# Side-chain substitutions in a minibinder against a DinB-like protein

Target, a DinB-like domain-containing protein from the Bacteroidota/Chlorobiota group: MPDDATLREALVDQLAYLIDEIEMLRGRIDRVPASILEARPLPGDLSVKELFGLIATRDADVRLPLLRRMMAEAEPVFSPADDRALVQGGGWNDRSIEAILTELQAARRALVEAVQALPAAAWTRTARFGEASRSVYELLHAAIQQDADDLRTLGYRLYESNLSGRPQGLPK

Starting minibinder, 82 residues: SEEVIEEIFELAEEFREAFKEIVKKYADKRDIEVLKFEELREFRKELRKIREKNPDDDDLFFFILFLTGEMVEEFRELVEEV

Folding the sequences together gives this model.
Amino acid sequence: MPDDATLREALVDQLAYLIDEIEMLRGRIDRVPASILEARPLPGDLSVKELFGLIATRDADVRLPLLRRMMAEAEPVFSPADDRALVQGGGWNDRSIEAILTELQAARRALVEAVQALPAAAWTRTARFGEASRSVYELLHAAIQQDADDLRTLGYRLYESNLSGRPQGLPK
Amino acid sequence: SEEVIEEIFELAEEFREAFKEIVKKYADKRDIEVLKFEELREFRKELRKIREKNPDDDDLFFFILFLTGEMVEEFRELVEEV
């Protein structure tokens, strides 16, 4: 039966998978017009660029700092970050998709490296989310689930836009 | 391309059914979570093979991105139903 070390390896592998997925996406997303990547289809929506920026910002400014607090404090209290606040001020629509994806990969790589450096005992340390205590295991599991949700949204946006808005045979 | 989409749906159904059997078979949620990630890893490997056979099909890449996210969500839901 799987043991704790196997679960830890699986969580790290799932976290790191995003780096590879983004690398495979690079040559494809470069063909998508910037106007599509920057569009906000409905009021309140984030653009494709802003969604990638959000992933990068969560890793760099929320998850990695929280992990470090969890190693330094007995049980830090965490207040959830609002997605719009995290994206606001980043100027993501003004940046190239290439630069955004590079920043995303760098942020995820830093998070993966920090998690890989943790001793086994550190994985049971917790943070307080309201009334709930959540361990490193639970935080990483939640991050993986959030990645899936983000990729589903991004895939749908890009697939739908390619079917309805982009001329067939566009050179690249 | 329709044949490739059909192949992907068949692949997804195979992995979905295999994971349903895992959820029925195992009582320990930790064991189910490890096996979930193993199944998702293998699913992604098969999808990568399909992507590599179709390097010029951008629609396929975006569809696979969506489908991968869908499968992770479906597997999470199956675990929560236990």

The site was a largely helical surface formed by residues near both ends of the target chain, from Asp4 to Val32 and from His141 to Leu163. The binder's second and third helices lay across it. All structures and all effects on binding came from computational prediction, and none was measured. Each variant was built on, and compared with, the best design up to that point, termed the incumbent.

## The Tyr159 edge and central helices

With p.Arg44Leu and p.Asp59Ile, predicted affinity diminished versus the starting design. Binder Arg44 had hydrogen-bonded to target Gln14, and binder Asp59 to target Asn162. The aliphatic replacements still lay against target Tyr17 and Tyr159, respectively, and Ile59 also reached target Leu163, but neither could form those bonds. The added nonpolar contact apparently did not repay the loss, and the pair was discarded.

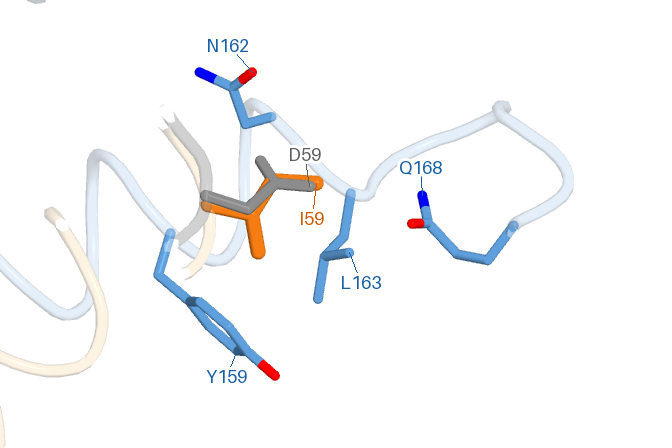
Binder p.Asp59Ile near target Tyr159, Asn162 and Leu163, with the old side chain in gray, the new one in orange and target residues in blue. The close-ups each come from a single predicted structure, whose polar contacts are dashed; a bond that most other predictions lack is treated as absent in the text.

The predicted effect of p.Leu11Ile, p.Phe61Ala and p.Phe66Tyr on affinity was beneficial, and all three were carried forward. Binder position 11, in the first helix, had no persistent target contact in either form. In the third helix, Ala61 still met target Arg28, and Tyr66 kept the phenylalanine's contacts with target Arg152, Gly155 and Tyr156. Nearby, binder Phe62 exchanged target Leu25 for Ile29, while binder Leu65 lost target Glu21 and Leu154. These contacts did not readily explain the gain.

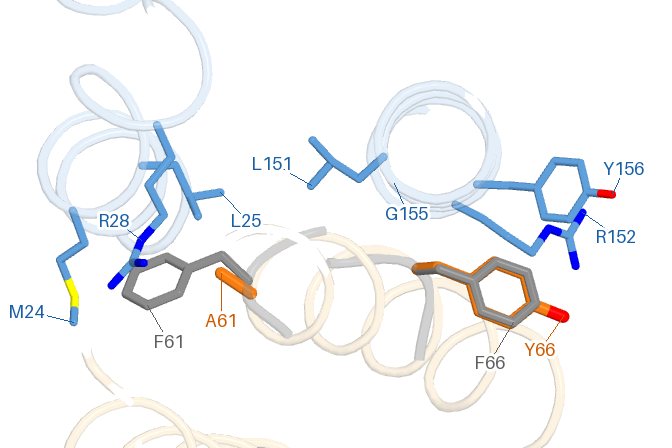
Binder p.Phe66Tyr and p.Phe61Ala, with target residues including Arg28, Arg152, Gly155 and Tyr156.

Introducing p.Phe37Leu, p.Leu65Met and p.Gly69Thr sharply lowered predicted affinity, and the incumbent stood. Leu37 retained target Ala10, Leu11 and Gln14 but fell short of His141 and Ile144, and binder Lys36 lost its hydrogen bond to target His141. Met65 added target Leu154. Where glycine had only grazed the surface, Thr69 contacted target Ala148, Leu151 and Arg152 and hydrogen-bonded to the Arg152 backbone. A β-branched residue may have fitted poorly between these closely spaced helices, although its effect was not isolated.

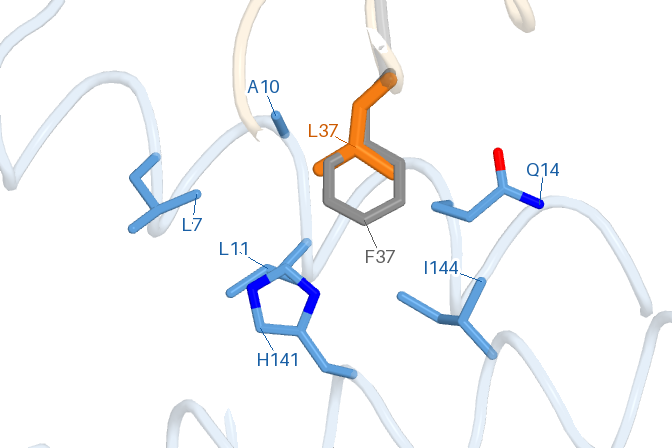
Binder p.Phe37Leu among target Leu7, Ala10, Leu11, Gln14, His141 and Ile144.

## The Arg152 face and the Tyr17–Glu21 patch

For p.Glu33Gln with p.Glu73Leu, the binding outlook was likely positive, and this variant became the incumbent. Binder Glu73 had placed its negative charge close to target Asp149. Leucine removed that charge and rested on target Ala148, Asp149 and Arg152, so relief of repulsion and better packing were plausible causes. Gln33 only brushed target His141, to which the glutamate had hydrogen-bonded. Elsewhere, the backbone of binder Phe37 gained a hydrogen bond to target Gln14.

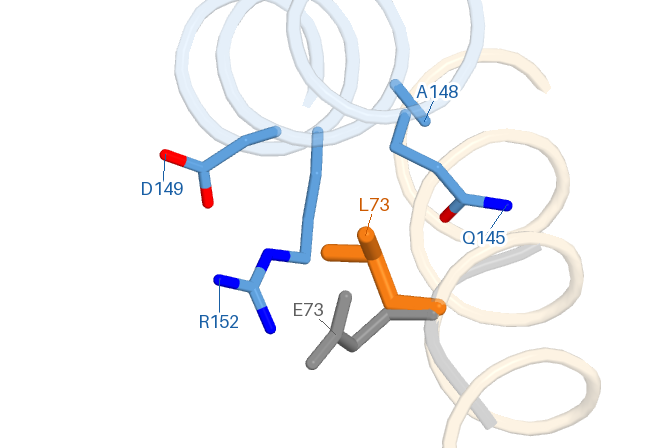
Binder p.Glu73Leu beside target Gln145, Ala148, Asp149 and Arg152.

Under p.Arg44Lys, p.Arg48Tyr and p.Tyr66Trp, modelled target engagement was reduced relative to the incumbent, so the set was dropped. Lys44 preserved the arginine's contacts with target Gln14 and Tyr17, and Trp66 preserved those of the tyrosine. Tyr48 left target Met24 and hydrogen-bonded to Glu21, while the backbone bond from binder Phe37 disappeared. Replacing an arginine near acidic Glu21 may have cost favorable charge, but the contacts offered no clear cause.

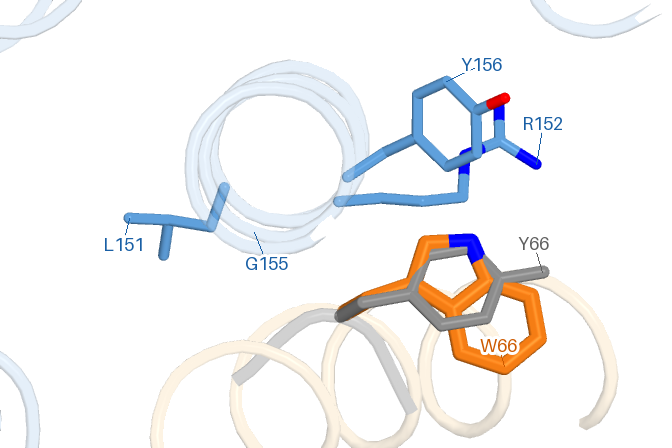
Binder p.Tyr66Trp against target Leu151, Arg152, Gly155 and Tyr156.

The binder carrying p.Glu52Asp and p.Tyr66Trp was predicted to match the incumbent, and was not adopted. Asp52 gave up a marginal contact with target Met24. The larger ring of Trp66 extended to target Leu170, and binder Phe9 met target Pro171, without evident benefit. Tryptophan thus seemed tolerated, which pointed to position 44 or 48 in the preceding decline. The Phe37 backbone bond was again absent, suggesting that it mattered little.

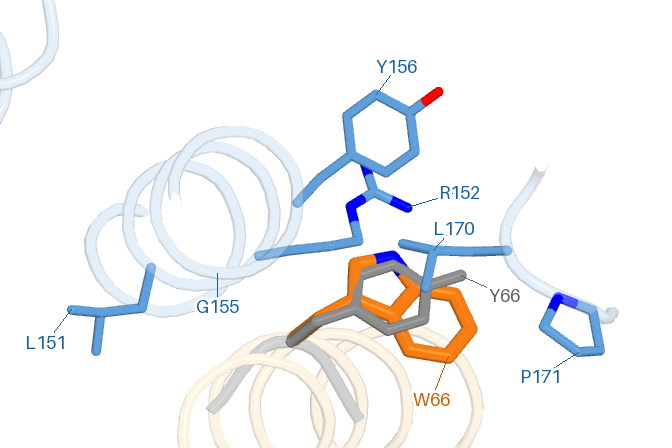
Binder p.Tyr66Trp with target residues including Arg152, Tyr156, Leu170 and Pro171.

With p.Arg44Leu and p.Thr68Met, computed affinity fell below that of the incumbent, which was kept. Met68 settled against target Tyr17, which threonine had scarcely reached, while Leu44 again forfeited the hydrogen bond to target Gln14. Every replacement of Arg44 so far had accompanied a decline, including the lysine that kept this bond. The guanidinium group may therefore have suited this polar patch particularly well, though it was never changed alone.

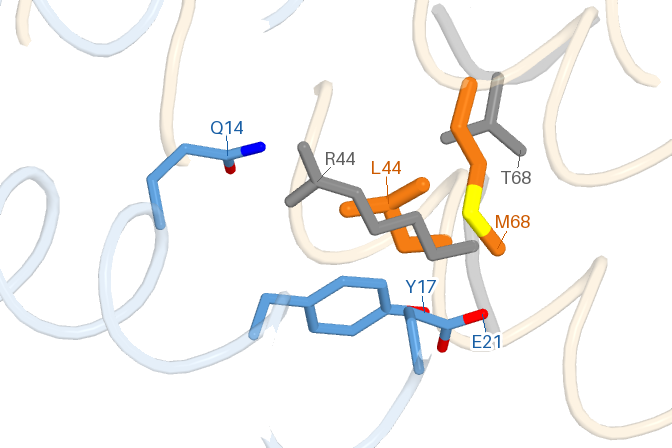
Binder p.Arg44Leu and p.Thr68Met around target Gln14, Tyr17 and Glu21.

The expected effect of p.Arg48Tyr, p.Arg51Ala and p.Asp59Ala on affinity was strongly detrimental, and none was retained. Ala51 lost the arginine's salt bridge to target Glu21, and Ala59 lost both the hydrogen bond to target Asn162 and a salt bridge to Arg166. Tyr48 bonded to target Glu21 and lay against Met24 and Leu25, but the binder shifted on the target, and the distant salt bridge from binder Arg30 to target Asp4 broke. Removing several charged anchors at once probably outweighed the new packing.

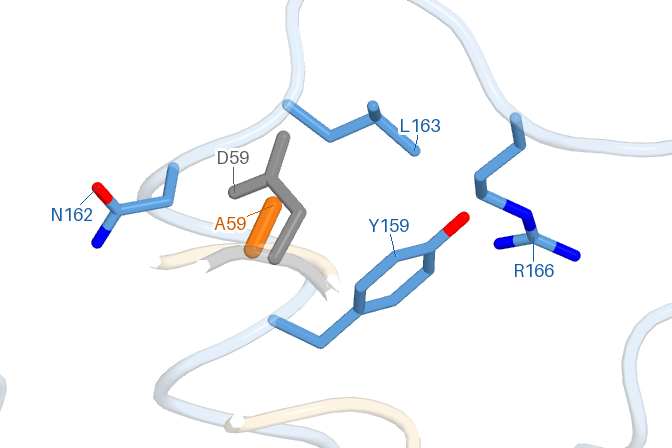
Binder p.Asp59Ala near target Tyr159, Asn162, Leu163 and Arg166.

Introducing p.Thr68Lys, p.Gly69Ala and p.Arg76Gln raised predicted affinity, and the three were carried forward together. Lys68 hydrogen-bonded to target Tyr17 and formed a salt bridge with Glu21, which binder Arg51 relinquished. Unlike the earlier methionine, it complemented the polar groups of this patch. Ala69 met target Ala148, Leu151 and Arg152, as threonine had, but with a smaller side chain that favors helices. Gln76 kept contact with target Gln145 and added a hydrogen bond to His141. Any of the three could have contributed.

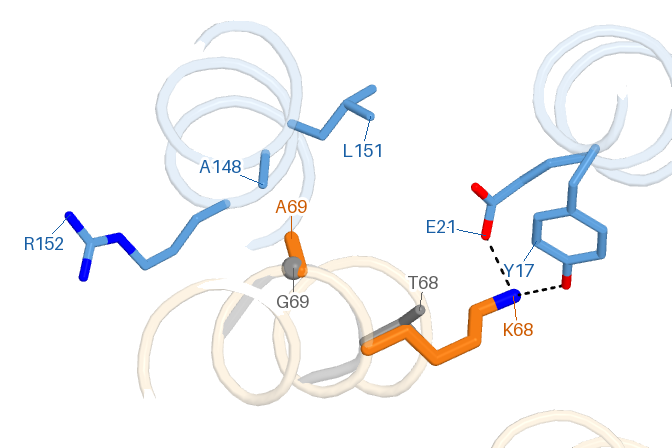
Binder p.Gly69Ala and p.Thr68Lys with target Tyr17, Glu21, Ala148, Leu151 and Arg152.

## The His141 end and the target's first helix

For p.Glu2Lys with p.Val72Phe, the binding outlook was likely neutral, leaving the incumbent in place. Binder position 2 remained outside the interface. Valine at 72 had contacted target Ala148, and phenylalanine also covered Ile144 and Gln145, but binder Gln76 lost its contact with Gln145. The ring may have partly taken over surface that was already engaged.

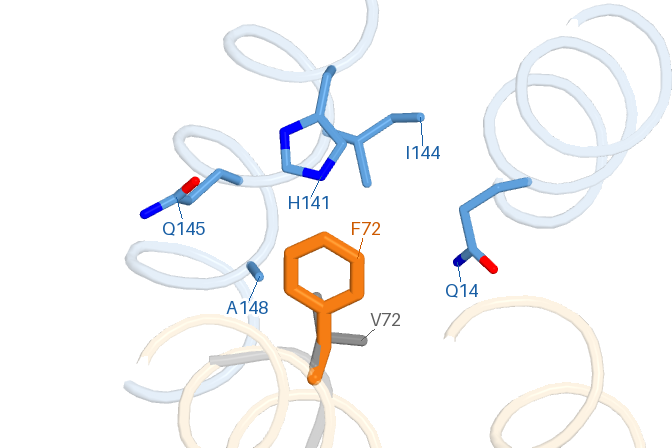
Binder p.Val72Phe near target His141, Ile144, Gln145 and Ala148.

Modelled engagement with p.Asp31Thr, p.Val34Leu and p.Phe37Leu was comparable to that of the incumbent, and the set was not taken up. Thr31 and Leu34 both gained target Pro2, while Leu37 again lost target His141 and Ile144. Leucine at 37 was therefore tolerable in this setting. That hinted at position 65 or 69 as the source of the earlier sharp decline, unless the accompanying substitutions compensated here.

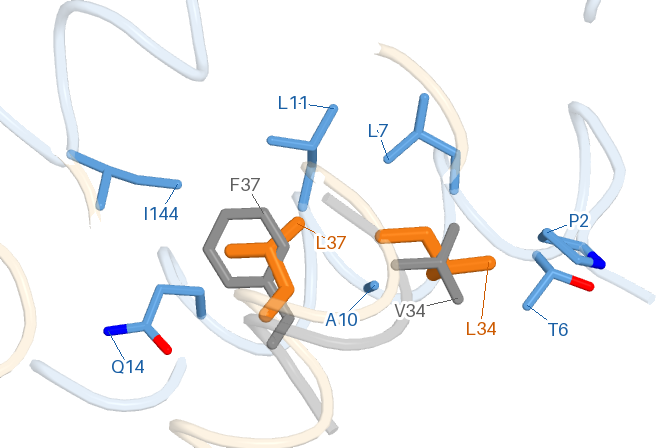
Binder p.Phe37Leu and p.Val34Leu with target residues including Pro2, Leu7, Leu11 and Ile144.

The binder carrying p.Val34Leu, p.Phe37Leu and p.Arg51Leu was expected to bind about as well as the incumbent, which remained. Leu34 contacted target Thr6 and Leu7, as valine had, and Leu51 left target Met24 and only skimmed Arg28. Leu37 no longer reached target His141 or Ile144, and binder Lys36 and Gln76 both lost their hydrogen bonds to His141. The lack of a penalty suggested that this histidine was not an essential anchor.

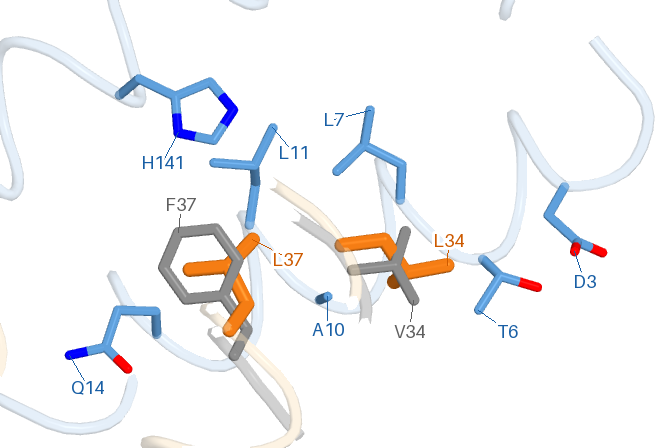
Binder p.Phe37Leu and p.Val34Leu with target residues including Thr6, Leu7, Gln14 and His141.

With p.Val34Thr and p.Pro55Leu, predicted affinity stayed at the incumbent's level, and neither was kept. Thr34, similar in shape to valine, maintained target Thr6 and Leu7 and added Pro2. In the binder loop, Leu55 preserved the hydrogen bond to target Arg28, as might be expected of a bond made through the backbone.

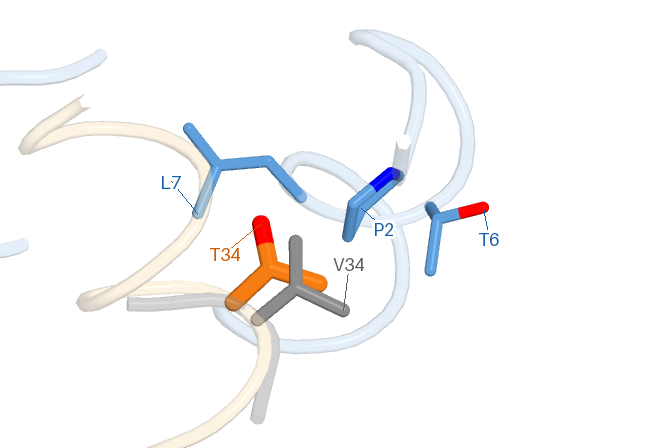
Binder p.Val34Thr beside target Pro2, Thr6 and Leu7.

## The rim at Arg152 and Met24

No appreciable effect on affinity was predicted for p.Glu2Lys with p.Glu70Lys, and the incumbent was unchanged. Lys2 again had no stable target partner. Lys70 still lay against target Arg152 but could not reproduce the glutamate's salt bridge. That even a charge reversal was tolerated suggested that this ion pair contributed little, perhaps because it was exposed to solvent.

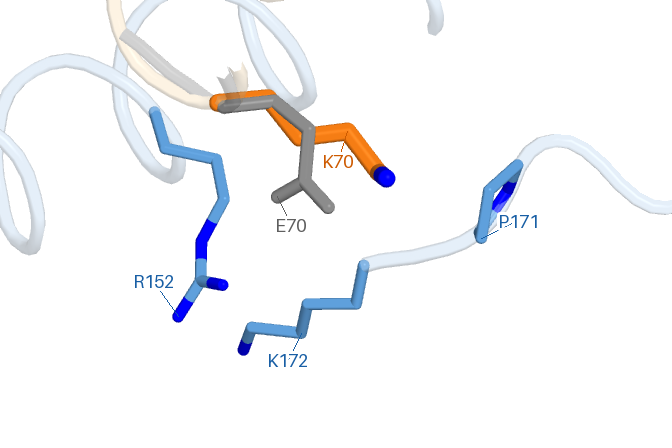
Binder p.Glu70Lys near target Arg152, Pro171 and Lys172.

Introducing p.Arg51Leu and p.Glu81Lys left computed affinity about the same, and the pair was not adopted. Binder position 81 stayed clear of the target, and Leu51 again traded target Met24 for a glancing contact with Arg28. Arg51 may have been dispensable because binder Lys68 had taken over the salt bridge to target Glu21.

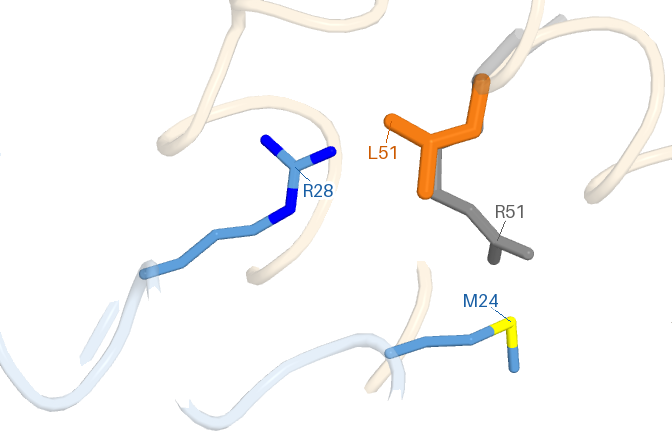
Binder p.Arg51Leu between target Met24 and Arg28.

## The interface as a whole

The best design carried p.Leu11Ile, p.Glu33Gln, p.Phe61Ala, p.Phe66Tyr, p.Thr68Lys, p.Gly69Ala, p.Glu73Leu and p.Arg76Gln. It was predicted to bind far better than the starting design, and its interface was modelled with confidence.

Sequence of the best design: SEEVIEEIFEIAEEFREAFKEIVKKYADKRDIQVLKFEELREFRKELRKIREKNPDDDDLAFFILYLKAEMVLEFQELVEEV

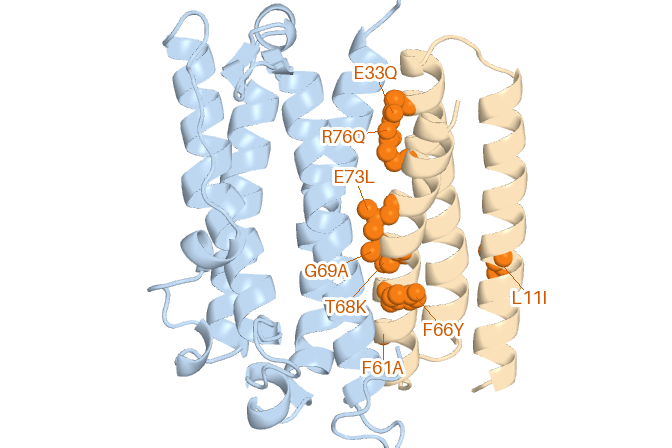
The final complex, with the target in pale blue, the binder in pale orange and side chains that differ from the start as orange spheres.

The predictions favored a nonpolar strip along the binder's third helix, although substitutions were only tested in combination. Binder Phe62 and Leu65 lay against the target surface around Leu25, Leu151 and Leu158, Phe63 met target Tyr159, and an aromatic residue at 66 covered target Gly155. Small alanine suited binder position 69, and uncharged leucine suited 73, near target Ala148 and Asp149. On the second helix, position 37 accepted phenylalanine or, alongside Leu34, leucine.

Around this strip, the predictions favored complementary polar groups: binder Arg44 for target Asp13 and Gln14, Lys68 for target Tyr17 and Glu21, and Asp59 for target Asn162. Binder Gln76 and the salt bridges from binder Arg30, Arg41 and Asp58 completed the edge, though their individual worth was not established. Extra bulk at binder position 34, 66 or 72 brought no predicted gain. The changes to avoid, on these predictions, were replacing Arg44 or Asp59, placing tyrosine at 48, combining Met65 with Thr69, and leaving an acidic side chain beside target Asp149.